# Mutating a minibinder against a Streptomyces STAS domain-containing protein

Target sequence: MSPLPANPPPASSPAAAGGPRIRVEAEPTASGTVLRLGGEIDTDTAGQLEAALARLLPDGDGGTRLPVLLDLSGVSFCDSTGLNVLLRARLRARRRHVLLSITAVSEQVARLLDITRTDTLFGLPSPRGPRGDGRRRHGA

Starting binder: SEWTEKDEKELEKVLEAVGANPKGKEAYEYHKAEAAEYRAQLAAAKTEKEKDYWSRKMFSVLEAAKFVLPLLKAQ

All structures and binding outcomes below came from computation, and none was measured.

## 1. Binder positions 26, 34 and 38

Lysine in place of Glu26, leucine in place of Glu34 and tryptophan in place of Tyr38, all in helix 2, appeared to impair predicted binding severely relative to the starting binder, the current lead. No reliable pose emerged. Glu26 had formed a salt bridge with target Arg128, and Glu34 had hydrogen-bonded to target Ser80. Lysine would repel the arginine and leucine cannot make those bonds, so either could have contributed.

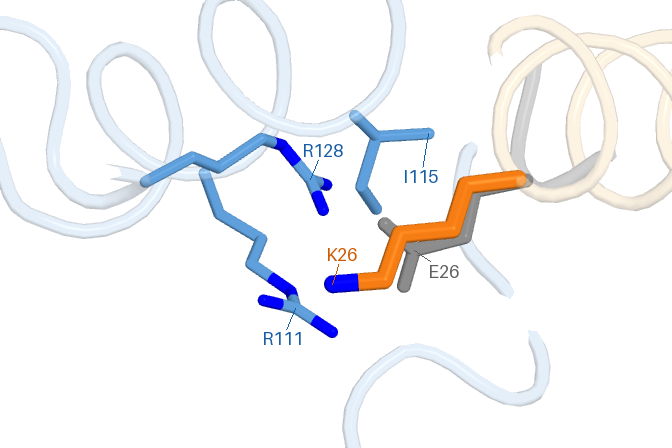
Lysine in place of Glu26, overlaid on the earlier pose near Ile115 and Arg128, with the old side chain gray, the new one orange and target residues blue. Throughout, dashed lines are the polar contacts of just the one model drawn; some don't hold up in repeat predictions, and the text doesn't count them.

## 2. Binder positions 27, 34 and 56

In this model, leucine in place of Ala27, tyrosine in place of Glu34 and isoleucine in place of Arg56 left the binder far worse at binding. It had no dependable pose. Ala27 had grazed target Ile115 and Thr116, and Arg56, in helix 3, had rested on target Thr43. Larger residues at 27 and 34 may have crowded the interface.

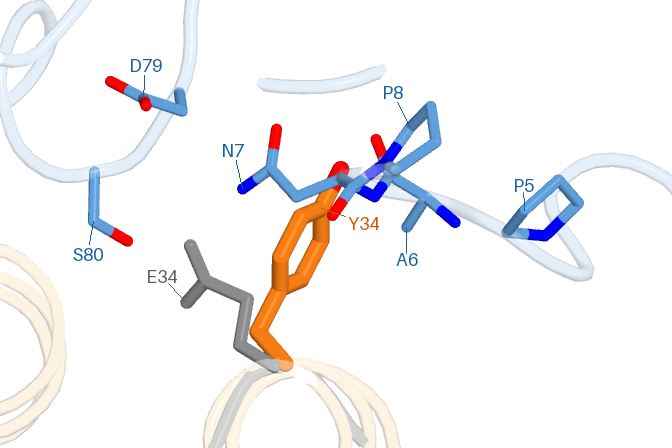
Tyrosine in place of Glu34, overlaid on the earlier pose near target Asp79 and Ser80.

## 3. Binder positions 27, 57 and 64

With serine in place of Ala27, arginine in place of Lys57 and proline in place of Ala64, predicted affinity fell sharply. The model could not place the binder confidently. Arginine kept the charge with which Lys57 had paired with target Asp79. Proline was the likelier culprit, since it disrupts helices and Ala64 lay within helix 3, against target Ser80 and Asn84.

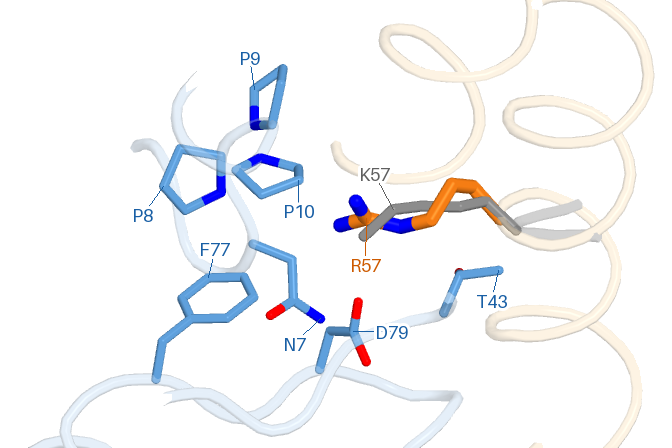
Arginine in place of Lys57, overlaid on the earlier pose near target Thr43 and Asp79.

## 4. Binder positions 26, 37 and 56

The design with methionine in place of Glu26, glutamine in place of Glu37 and isoleucine in place of Arg56 was a weaker predicted binder than the current lead. Ile56 still lay against target Thr43, and Gln37 gained a hydrogen bond to the backbone of target Pro8. Met26 only brushed target Ile115, and losing the Arg128 salt bridge plausibly outweighed that gain.

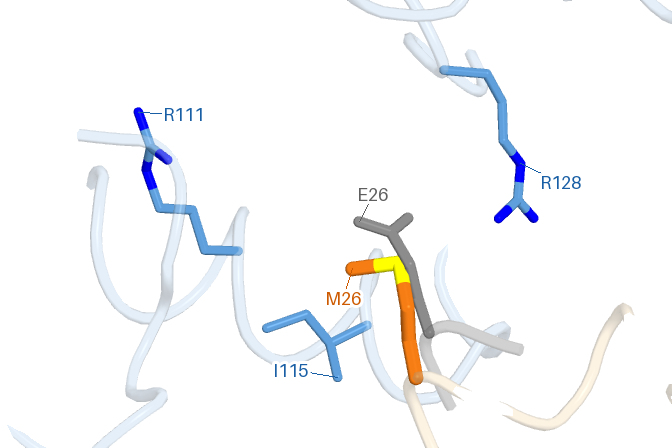
Methionine in place of Glu26, with target Arg111, Ile115 and Arg128.

## 5. Binder positions 30, 37 and 57

With phenylalanine in place of Tyr30, aspartate in place of Glu37 and phenylalanine in place of Lys57, the binder's modelled hold was much weaker. No convincing complex formed. Phenylalanine retained the ring that Tyr30, in helix 2, had set against target Leu112 and Ile115, while Glu37 had lacked a steady partner. Removing the charge facing target Asp79 from position 57 seemed the more disruptive step.

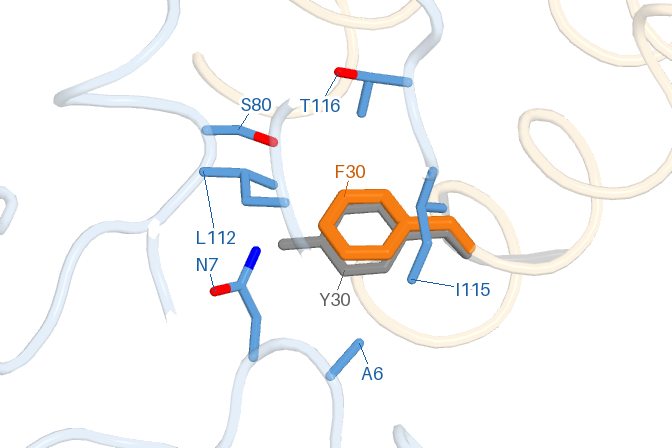
Phenylalanine in place of Tyr30, overlaid on the earlier pose near target Leu112 and Ile115.

## 6. Binder positions 23, 38 and 41

Leucine in place of Lys23, phenylalanine in place of Tyr38 and aspartate in place of Gln41 appeared to impair predicted binding greatly. Loop residue Lys23 had made a backbone hydrogen bond to target Arg117, which Leu23 merely grazed. Position 38 still brushed target Asp79, and 41 remained unengaged. These small differences did not explain so large a drop.

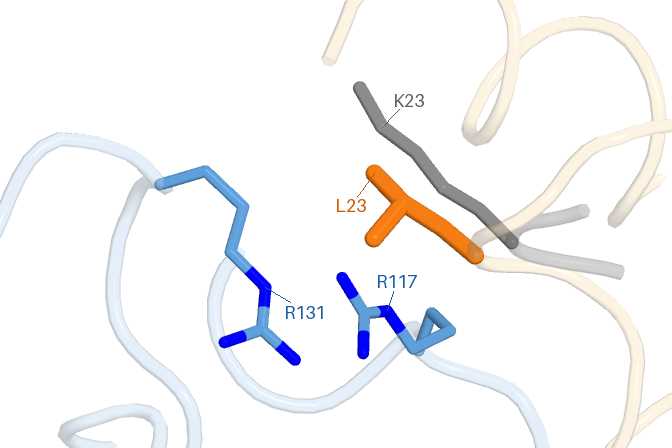
Leucine in place of Lys23, with target Arg117 and Arg131.

## 7. Binder positions 26, 38 and 63

In this model, aspartate in place of Glu26, tryptophan in place of Tyr38 and histidine in place of Glu63 made binding much poorer. Asp26 kept the Arg128 salt bridge, and Trp38 leaned on target Asp79. In helix 3, however, His63 lost the glutamate's salt bridge to target Arg88 and most of its contact with Asn84. The binder shifted, and its Ser60 lost a hydrogen bond to target Thr81. Those losses probably mattered most.

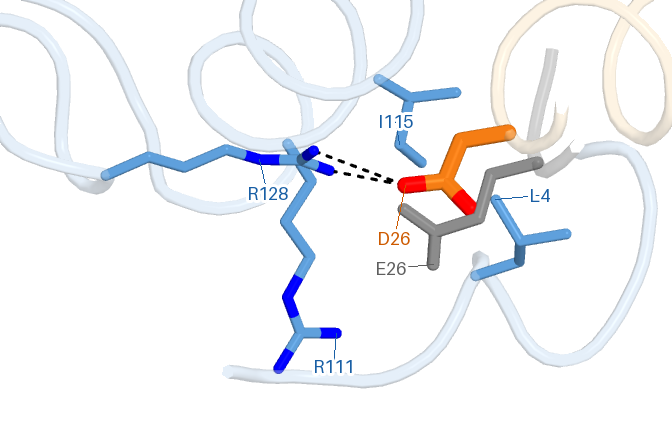
Aspartate in place of Glu26, with target Ile115 and Arg128.

## 8. Binder positions 21, 53 and 71

With histidine in place of Asn21, arginine in place of Tyr53 and isoleucine in place of Leu71, predicted affinity improved. In helix 3, Tyr53 had lain against target Thr43 and Asp44, whereas Arg53 formed a salt bridge with Asp44. Ile71 preserved the nonpolar contact with target Leu121, and loop position 21 stayed unengaged. The new charge pair was a plausible cause, though it was not tested alone. This design became the current lead.

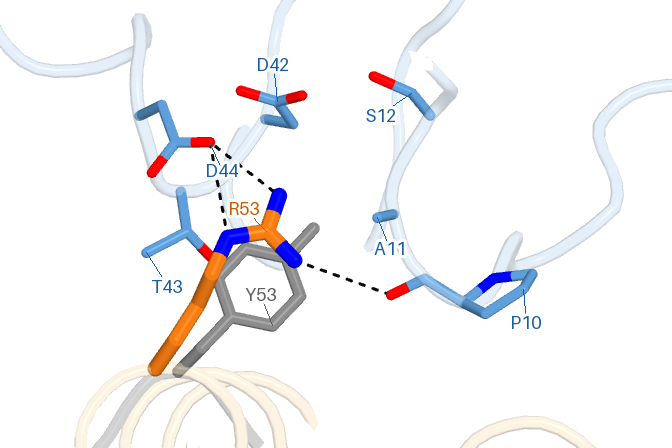
Arginine in place of Tyr53, with target Asp42, Thr43 and Asp44.

## 9. Binder positions 53, 63 and 72

The design with leucine in place of Arg53, methionine in place of Glu63 and valine in place of Leu72 was a far weaker predicted binder than the current lead. Leu53 rested on target Thr43, Met63 on Asn84 and Val72 on Arg117, but the salt bridges to Asp44 and Arg88 were gone and the pose moved. Nonpolar packing apparently could not replace them.

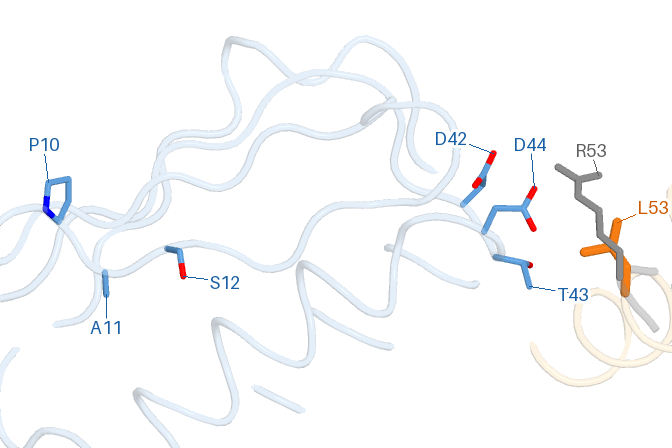
Leucine in place of Arg53, with target Thr43 and Asp44.

## 10. Binder positions 30, 53 and 60

With lysine in place of Tyr30, tyrosine in place of Arg53 and aspartate in place of Ser60, the computed hold on the target weakened greatly. No trustworthy pose remained. Tyrosine at 53 had been workable in the starting binder, which pointed to the other mutations. Lys30 would bring charge to the target's nonpolar Leu4, Leu112 and Ile115, while Asp60 would add charge and bulk where serine had fitted against target Ser80 and Thr81.

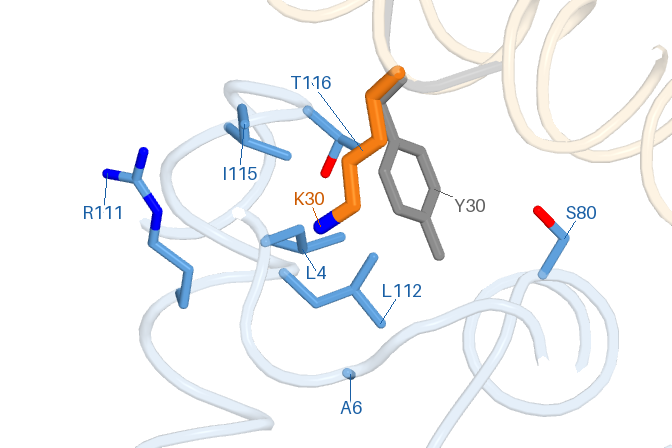
Lysine in place of Tyr30, overlaid on the earlier pose near target Leu4, Leu112 and Ile115.

## 11. Binder positions 26, 63 and 75

Phenylalanine in place of Glu26, asparagine in place of Glu63 and glutamate in place of Gln75 appeared to damage predicted binding badly. The binder's placement was uncertain. The acids paired with target Arg128 and Arg88 had both been removed, a likely explanation. The terminal Gln75 had hydrogen-bonded to the backbone of target Arg117, which may also have suffered.

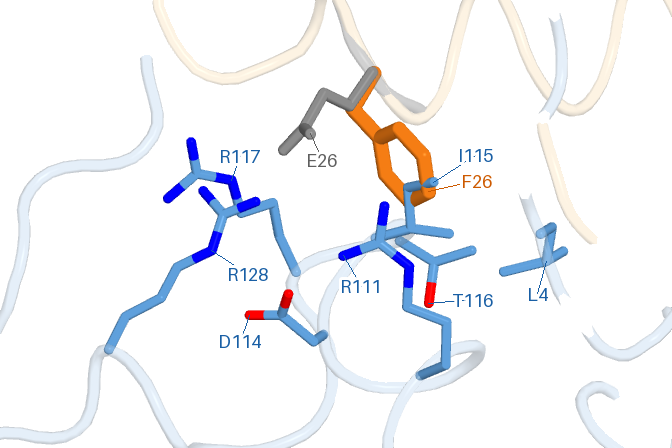
Phenylalanine in place of Glu26, overlaid on the earlier pose near target Ile115 and Arg128.

## 12. Binder positions 37, 64 and 67

In this model, serine in place of Glu37, glycine in place of Ala64 and leucine in place of Phe67 left binding about the same. Ser37 had no steady partner, and Gly64 kept the backbone hydrogen bond to target Asn84. In helix 3, Leu67 retained target Asn84 and Leu87 but no longer reached Arg88 or Leu91. New packing by binder Glu34 on Ser80 and Ile71 on Leu87 may have compensated. The current lead stayed.

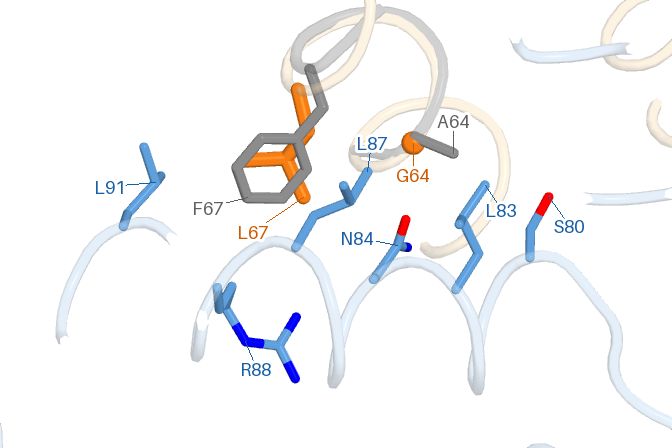
Leucine in place of Phe67 and glycine in place of Ala64, with target Ser80, Asn84, Leu87 and Leu91.

## 13. Binder positions 13, 31 and 64

With arginine in place of Lys13, phenylalanine in place of His31 and glycine in place of Ala64, predicted affinity rose. Arg13, in helix 1, had no steady target contact. Phe31, in helix 2, lightly touched target Leu83 as well as Ser80 and Thr116, which histidine had grazed. Gly64 kept its bond to Asn84, and binder Glu34 again settled on Ser80. A snugger fit there may have helped, but glycine had brought no net gain in design 12, and no mutation could be credited alone. This became the current lead.

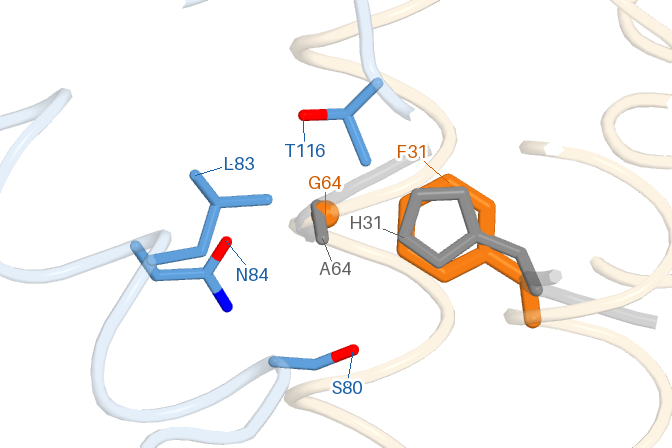
Glycine in place of Ala64 and phenylalanine in place of His31, with target Ser80, Leu83, Asn84 and Thr116.

## 14. Binder positions 23, 30 and 53

The design with tyrosine in place of Lys23, phenylalanine in place of Tyr30 and tyrosine in place of Arg53 roughly matched the current lead in predicted binding, and did not replace it. Tyr23 lay against target Arg117 without lysine's like charge. Phe30 kept target Leu4, Leu112 and Ile115, suggesting the hydroxyl was dispensable. Tyr53 traded the Asp44 salt bridge for a hydrogen bond and packing, so arginine did not seem essential.

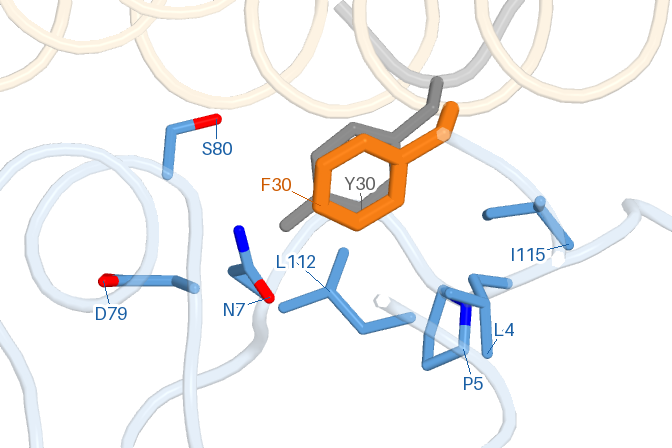
Phenylalanine in place of Tyr30, with target Leu4, Leu112 and Ile115.

## 15. Binder positions 13, 23 and 73

With glutamate in place of Arg13, glutamate in place of Lys23 and leucine in place of Lys73, the modelled hold was essentially unchanged. Positions 13 and 73 had no steady target contact before or after. Glu23 removed the like charge beside target Arg117 but only skimmed it and Arg128, forming no salt bridge. The current lead was kept.

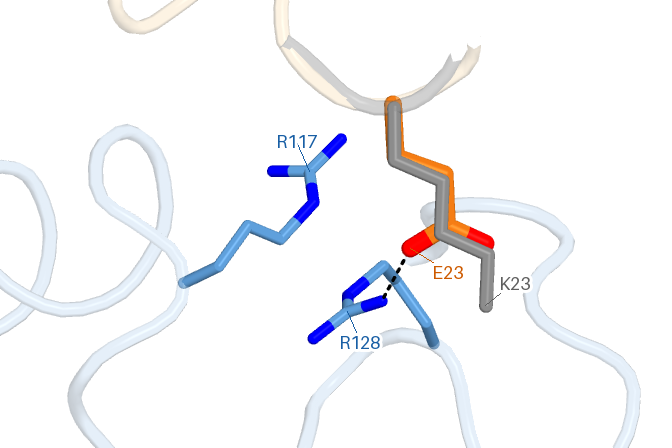
Glutamate in place of Lys23 near target Arg117 and Arg128, with the old binder overlaid on the new pose.

## 16. Binder positions 30, 63 and 67

Threonine in place of Tyr30, arginine in place of Glu63 and glutamate in place of Phe67 appeared to impair predicted binding heavily. The small Thr30 reached only target Ile115. Arg63 put a positive charge beside target Arg88, where the salt bridge had been. Glu67 kept only target Leu87, a poor partner for an acid. Each mutation could have contributed.

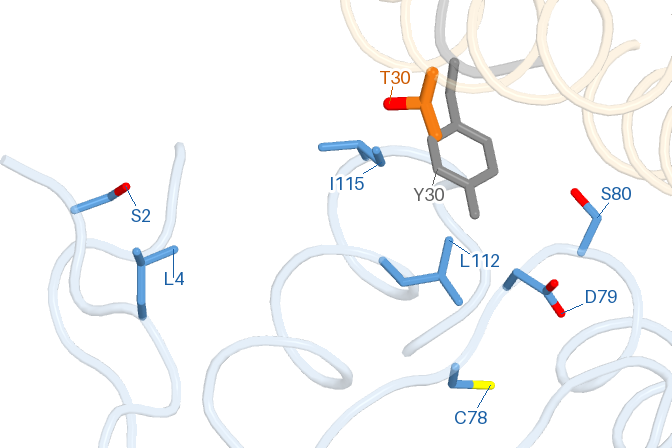
Threonine in place of Tyr30, with target Leu4, Leu112 and Ile115.

## What the predictions favored

Design 13 was the best overall, with a confidently modelled interface and far better predicted binding than the start. It carried Arg13, His21, Phe31, Arg53, Gly64 and Ile71.

Final binder: SEWTEKDEKELERVLEAVGAHPKGKEAYEYFKAEAAEYRAQLAAAKTEKEKDRWSRKMFSVLEGAKFVLPILKAQ

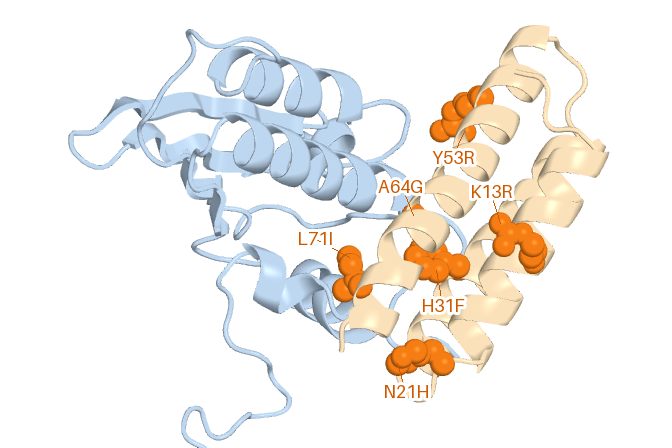
The final complex, with the target pale blue, the binder pale orange and side chains that differ from the start as orange spheres.

Because mutations came in groups, these preferences are inferences. The predictions favored glutamates at binder positions 26 and 63, facing target Arg128 and Arg88, and at 34, bonding to Ser80. Every design that replaced any of them fared worse. Position 53 suited arginine or tyrosine, each able to bond to target Asp44.

The target's nonpolar patches favored an aromatic ring at binder position 30, against Leu4, Leu112 and Ile115, phenylalanine or leucine at 67, against Leu87, and an aliphatic residue at 71, against Leu121. Near target Thr81 and Asn84, small residues fitted: serine at 60 and glycine or alanine at 64. Keeping Arg56 and Lys57 beside target Thr43 looked prudent, whereas positions 13 and 73 seemed permissive.

The predictions argued against charge at binder positions 30, 60 and 67, positive residues facing target Arg88 or Arg128, proline within helix 3, and exchanging salt bridges for purely nonpolar contact.